Side-chain substitutions in a minibinder against an ANTAR domain-containing protein

The site on this ANTAR domain-containing protein from Actinomycetes poses a mixed chemical problem. Its largely helical surface intersperses small and hydrophobic residues with acidic ones, so a binder has to cover nonpolar patches without burying carboxylates or backbone groups that lack a partner. All structures and binding effects described here come from a structure prediction model, not from experiments.

Target sequence: MESTFEAVRAEALFASTLQMSQSPADADVRAAVTMTLRGIGVQGCVARVATEFGDHPETASPRMHWALRMIHHAYAESCTPEVFNAPRAALA

Starting minibinder, 94 residues: SRERLIYFIASRLSAIIKAEVKRIRRSSNGDNEEELLKFSVKRVLKYMKYLIPVVNKDDDDEISVSEVFYYLKRFSSDSDAKLIIKLLHLRIKN

A model of the two together, with the target as the first chain:
């Protein structure tokens, strides 16, 4: 479940207009994820990722690696408290 | 659950396979279809190499390629998509 959230966020960042060269701050990354998901939805992000891997696999691969690193950094402290939320899921 | 993760992967692969079918249909002239399929398989394989490790990152249950292909084969009614899926499966080898 948590790895799928990471993947969804990375897909949204990949599909956003942020560029790797901008070296965006964590807040910019989180905003780009939110705005892109609101704009085109999860399926829209998936379609853009699939199209880029089909059209430009050599550039899509490093962009996805970048997106995964940025999401890991931007959500590591505030949005993925695995230790804090695991007991709740188990108690349910 | 494990099946949710498999479905998650299969849906993403289905999306790229659909994009590849569209590319083949747009680019085919009757003489180049086998070559187009070969490149499509390579692109889908590159996408698979990114996706499976991301989903398995947390050491829950390992997702096997065979499980993903089982769901992919059940997903697609499109004959070109089924061909890409078959070629992918043969390329990976059990």
């Amino acid at each position: 479940m948590e790895s799928t959230f990471e993947a969804v966020r990375a897909e949204a960042l990949f599909a956003s207009t942020l560029q790797m060269s901008q070296s965006p701050a964590d807040a910019d990354v989180r905003a780009a994820v939110t705005m892109t998901l609101r704009g085109i939805g999860v399926q829209g992000c998936v379609a853009r990722v699939a199209t880029e891997f089909g059209d430009h696999p050599e550039t899509a691969s490093p962009r996805m690696h970048w997106a995964l690193r940025m999401i890991h950094h931007a959500y590591a402290e505030s949005c993925t408290p695995e230790v804090f939320n695991a007991p709740r899921a188990a108690l349910a | 659950s494990r099946e949710r993760l498999i479905y998650f992967i299969a849906s993403r692969l289905s999306a790229i396979i659909k994009a590849e079918v569209k590319r083949i249909r747009r680019s085919s002239n009757g003489d180049n279809e086998e070559e187009l399929l070969k490149f499509s398989v390579k692109r889908v394989l590159k996408y698979m190499k990114y996706l499976i490790p991301v989903v398995n990152k947390d050491d829950d249950d390992e997702i096997s390629v065979s499980e993903v292909f089982y769901y992919l084969k059940r997903f697609s009614s499109d004959s070109d998509a089924k061909l890409i899926i078959k070629l992918l499966h043969l390329r990976i080898k059990n």

Two binder helices form the starting interface. On helix 1, F8 lies against target T4, A7 and V8, R12 forms a salt bridge with target E11, and I16 meets target A50. On helix 2, Y47 covers target V49 and F53, while Y50 rests on target M64 and L68. Each round is compared with the parent sequence, the best design so far, and residues belong to the binder unless marked as the target's.

Round 1 combines R23K, R43N and Y47F and gives a much poorer predicted binder. In the parent sequence, R23 on helix 1 and R43 on helix 2 both hydrogen-bond to the backbone of target G54. Shorter side chains may fail to reproduce these bonds, but the variant cannot be placed reliably, and loss of the Y47 hydroxyl could also contribute.

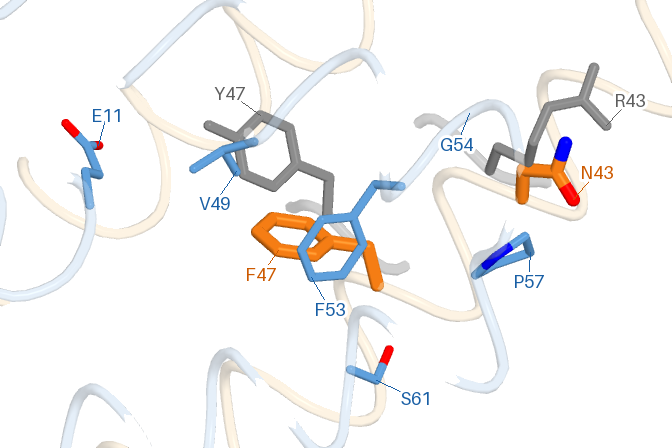
R43N and Y47F, with old side chains in gray, new ones in orange and target residues including V49, F53, G54 and P57 in blue. Only one of the repeated predictions is pictured each time, with dashes for its possible hydrogen bonds; the discussion ignores those that don't recur across predictions.

In round 2, the loop substitution K57D is computed to be unfavorable. K57 forms a salt bridge with target E6, and aspartate would bring like charges together. Repulsion is a plausible cause, although the variant's binding geometry is uncertain.

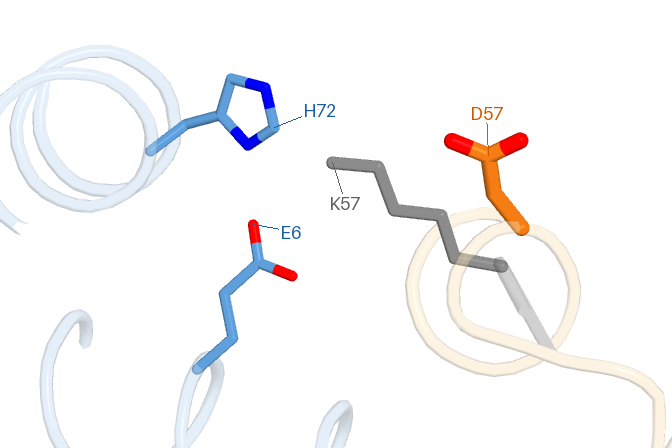
K57D near target E6 and H72, with the variant laid onto the parent's pose.

With E20Q, I24Y and K57L, round 3 is predicted to bind more tightly and becomes the parent sequence. On helix 1, position 20 only grazes target G54 before and after, and position 24 makes no lasting contact. L57 gives up the salt bridge to target E6, so that pair is dispensable here. Elsewhere, A19 and Y47 gain contact with target A50, while F8 leaves target V8 and V55 loses a backbone hydrogen bond to target S3. The binder appears to settle differently, but no single substitution can be credited.

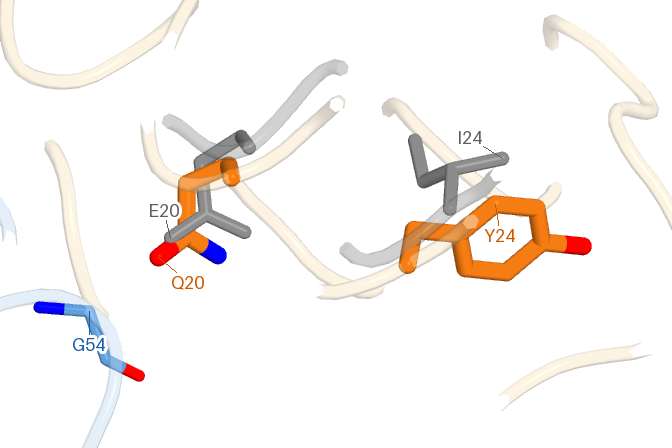
E20Q and I24Y with target G54.

Round 4 introduces A19L, R23K and K46M, and predicted binding weakens. On helix 1, L19 touches target A47 instead of A50, and K23 loses the salt bridge that R23 now makes with target D55. On helix 2, M46 keeps the lysine's contact with target P57 but not with target F53. I16 also leaves that ring, and the hydrogen bond to target E11 passes from Y50 to Y47. The lost charge pair and reduced cover of target F53 may both matter.

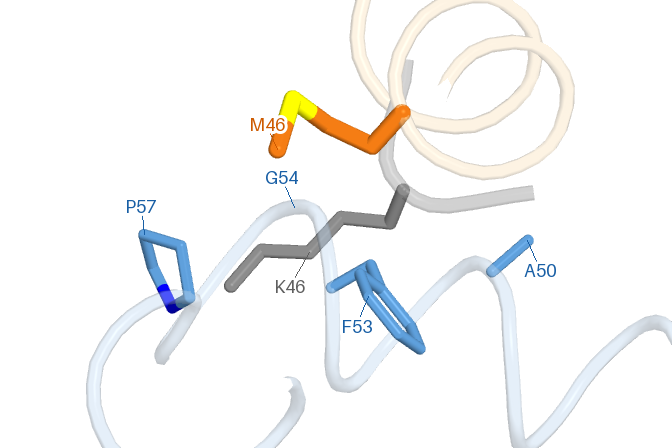
K46M with target A50, F53, G54 and P57, the old binder laid onto the new pose.

R23N alone, in round 5, is computed to be strongly unfavorable. Arginine lies along target G54 and pairs with target D55, whereas asparagine is short and neutral. No dependable complex emerges, but the result suggests that this position needs reach, positive charge or both.

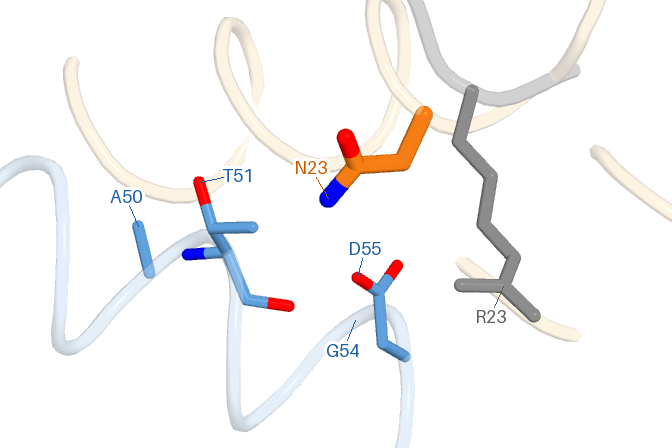
R23N beside target T51, G54 and D55, with the variant laid onto the parent's pose.

Round 6 makes K46R, Y50F and N56W, yielding a far poorer predicted binder. Phenylalanine lacks the hydroxyl through which Y50 bonds to target E11. Arginine enlarges the side chain beside target F53 and P57, and tryptophan adds bulk at a loop position that skims target S3. With the variant's placement unresolved, these possible causes cannot be separated.

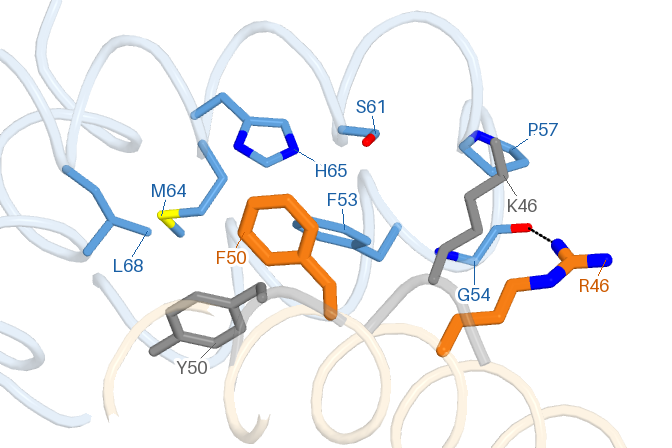
Y50F and K46R with target residues including F53, P57, M64 and L68.

The round 7 variant, carrying I16V, A19G and R23G, is predicted to bind much more weakly. All three substitutions trim helix 1 where it meets target A50, F53, G54 and D55, and glycine also tends to destabilize helices. Either effect could be responsible, though no trustworthy bound structure is available.

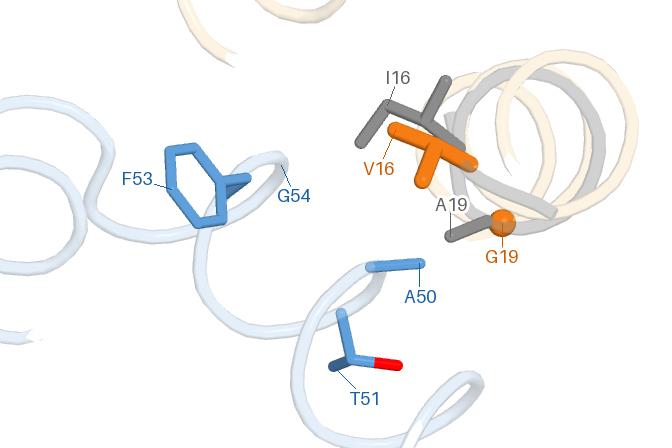
I16V and A19G near target A50, T51, F53 and G54, with the variant laid onto the parent's pose.

The round 8 variant, carrying A19I, K49D and V54F, is a much better predicted binder and is carried forward. I19 keeps the contact with target A50 and extends to target T51. On helix 2, F54 retains valine's contacts with target A7 and L68 and lies against target S3, in place of a backbone hydrogen bond to it. Position 49 stays off the interface. R12 gains packing against target E11 and Y50 against target L68, while R23 loses some against target D55. Fuller coverage by the two larger hydrophobic side chains is a likely explanation, although neither is tested alone.

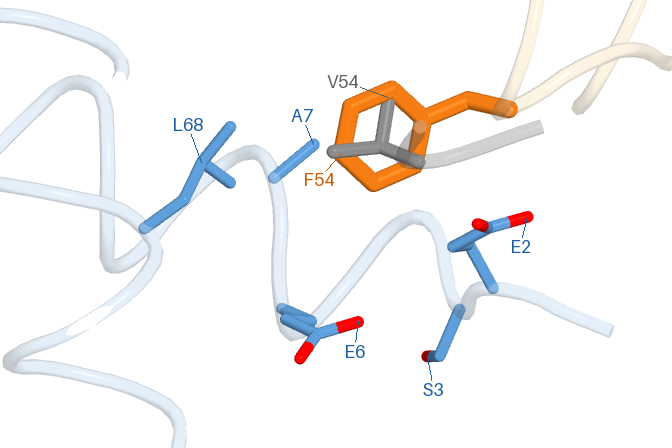
V54F among target E2, S3, E6, A7 and L68.

In round 9, L36K, F39K and N56K together are computed to be unfavorable. None of these helix 2 and loop positions holds a target contact in either design, yet R12 loses packing against target E11 and Y47 against target A50. The effect is presumably indirect.

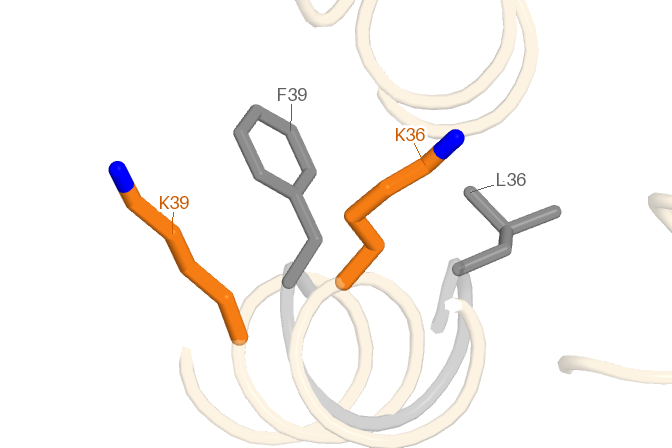
L36K and F39K, the old binder laid onto the new pose, with no target residue close enough to draw.

Round 10 makes the single substitution I9F, which is computed to be favorable and enters the parent sequence. Neither side chain at this helix 1 position steadily touches the target, so direct contacts do not explain the gain. The ring might help position the neighboring interface residues.

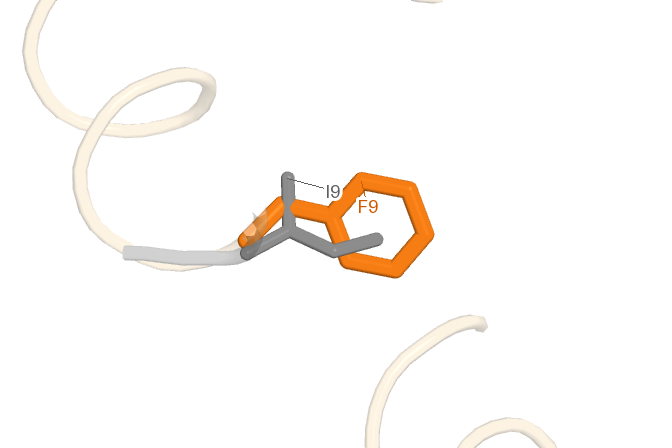
I9F, with no target residue close enough to draw.

R4E, R23K and D59E make round 11 a poorer predicted binder. On helix 1, E4 loses a glancing contact with target L91, while loop position 59 remains unengaged. K23 keeps the salt bridge to target D55 and adds a hydrogen bond to the backbone of target G54, but I16 loses its contact with that glycine. Lysine can therefore supply the charge pair, and the contacts leave the cause of the decline unclear.

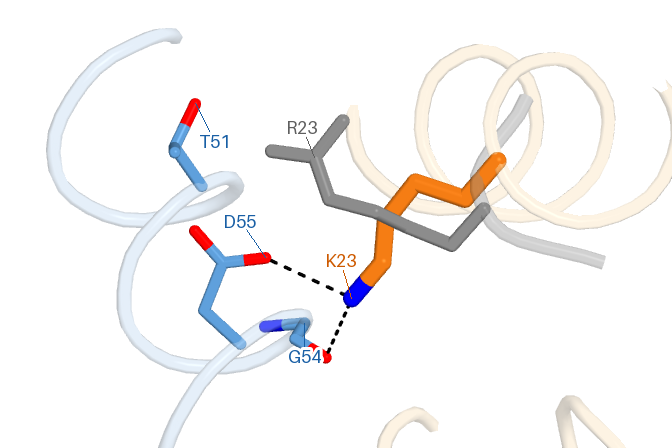
R23K with target T51, G54 and D55.

Round 12 brings R43G, K46E and D58I, and the variant is predicted to bind more weakly. G43 cannot replace the arginine's hydrogen bond to target G54 and only brushes target F53 and P57. E46 holds target F53 but releases target P57, and loop position 58 makes no stable contact. On helix 1, I16 shifts from target G54 to A50, while Q20 gains packing against target G54. The thinner contact around target P57 and the missing hydrogen bond probably contribute.

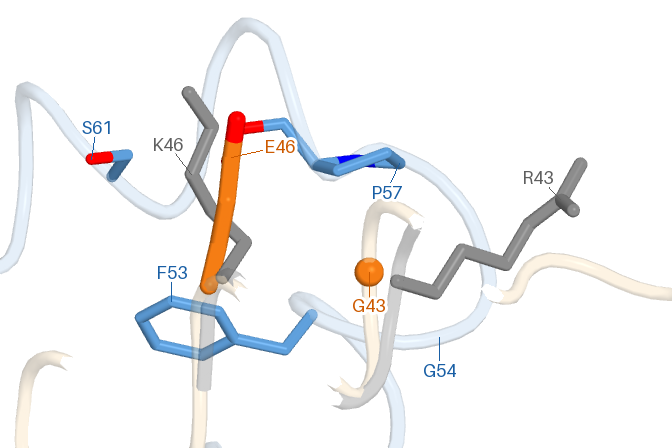
K46E and R43G with target F53, G54, P57 and S61.

For round 13, the combination of F39K, P53S and D59E is computed to be strongly unfavorable. S53 on helix 2 loses proline's marginal contact with target E2, and I16 leaves target G54, while positions 39 and 59 stay unengaged. Such small changes do not explain so large a drop. F39K also occurs in round 9 and D59E in round 11, but neither is isolated.

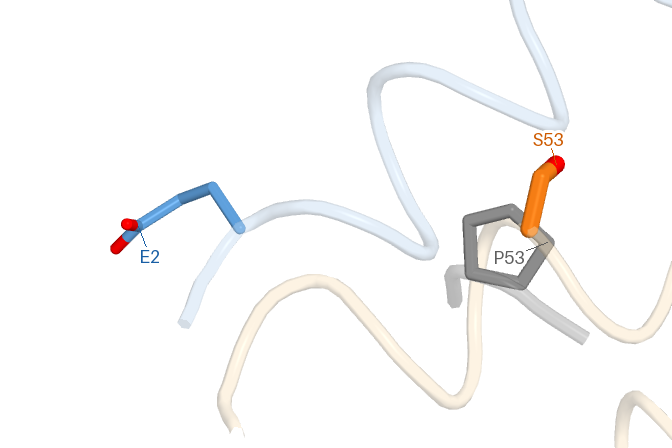
P53S with target E2.

Round 14 tests I16W alone and produces a much poorer predicted binder. Isoleucine sits against target F53 and G54, whereas tryptophan contacts target A50 instead. The hydrogen bond that Q20 makes to the backbone of target G54 in the current parent sequence also disappears. The indole is probably too large to let helix 1 approach the glycine as before.

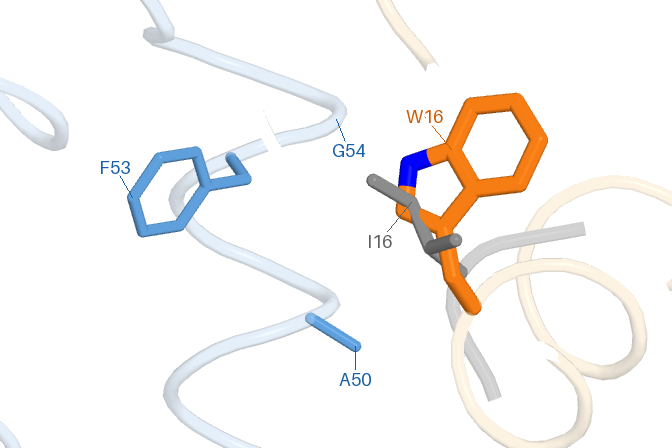
I16W with target A50, F53 and G54.

With R4L, Q20K and K46R in round 15, predicted binding is far weaker. The substitutions alter a slight contact with target L91, the hydrogen bond to target G54 and the packing against target F53 and P57, respectively. The new contacts cannot be modelled with confidence. K46R is shared with round 6, which makes it suspect without establishing its role.

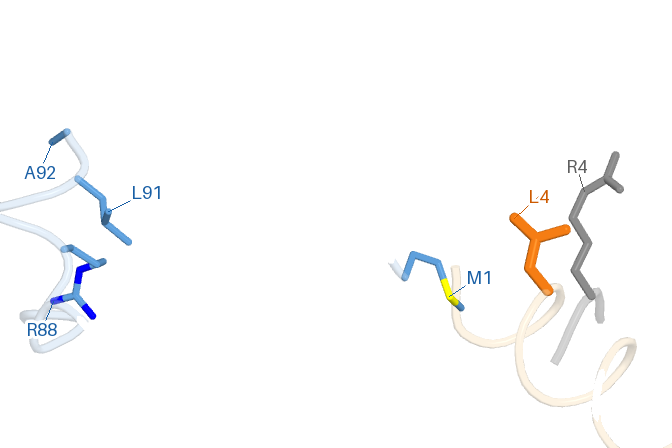
R4L with target M1, R88, L91 and A92.

Round 16 combines R43S, Y50L and F54V, all on helix 2, and is computed to be highly unfavorable. Serine is probably too short to bond to target G54, and leucine has no hydroxyl for target E11. Valine removes a ring that spans target E2, S3, E6, A7 and L68. The variant has no well-defined binding mode, consistent with several anchors weakening at once.

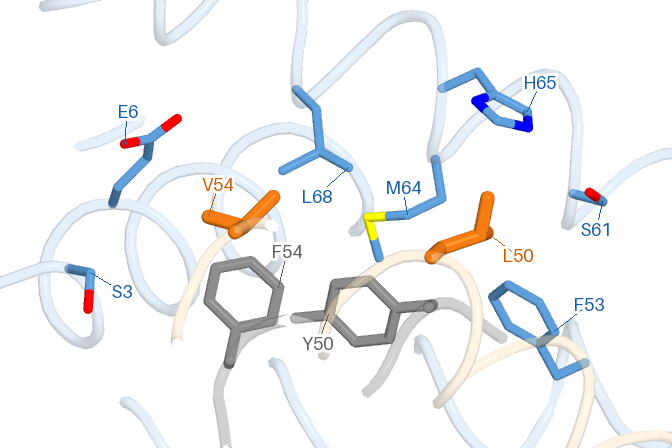
Y50L and F54V with target residues including S3, E6, M64 and L68.

The best design overall is that of round 10, which carries I9F, A19I, E20Q, I24Y, K49D, V54F and K57L. It is a far better predicted binder than the starting design, and its interface is modelled with confidence.

Final sequence: SRERLIYFFASRLSAIIKIQVKRYRRSSNGDNEEELLKFSVKRVLKYMDYLIPFVNLDDDDEISVSEVFYYLKRFSSDSDAKLIIKLLHLRIKN

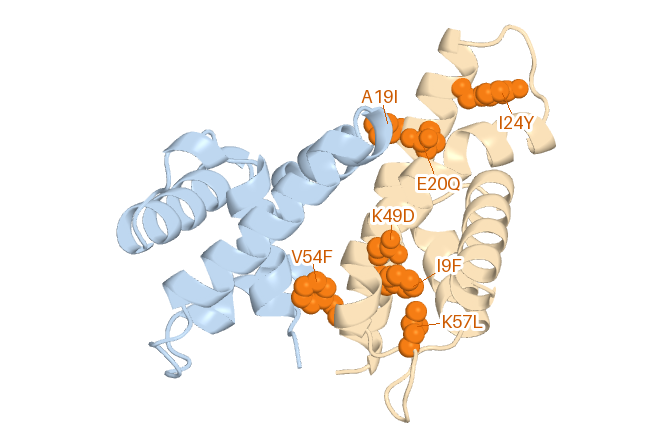
The final complex, with the target in pale blue, the binder in pale orange and side chains that differ from the start as orange spheres.

The predictions favor two helices that combine fitted hydrophobic side chains with long polar ones. On helix 1, these are an aromatic F8 against target T4 and A7, a medium-sized I16 against target F53 and G54, and a branched I19 against target T51. R12 and R23 supply positive partners for target E11 and D55, while Q20 and helix 2 residue R43 hydrogen-bond to the backbone of target G54. Helix 2 also lays K46 across target F53 and P57, followed by three rings: Y47 on target V49, A50 and F53, Y50 on target M64 and L68 with a hydrogen bond to target E11, and F54 on the target's N-terminal residues and L68. Phenylalanine is preferred to isoleucine at position 9, away from direct contact.

The predictions most clearly disfavor tryptophan at position 16, a short neutral residue such as asparagine at 23, and aspartate at 57 near target E6. Less certainly, since the evidence comes from combined substitutions, they argue against shortening R43, replacing K46 or Y50, and putting lysine at position 39.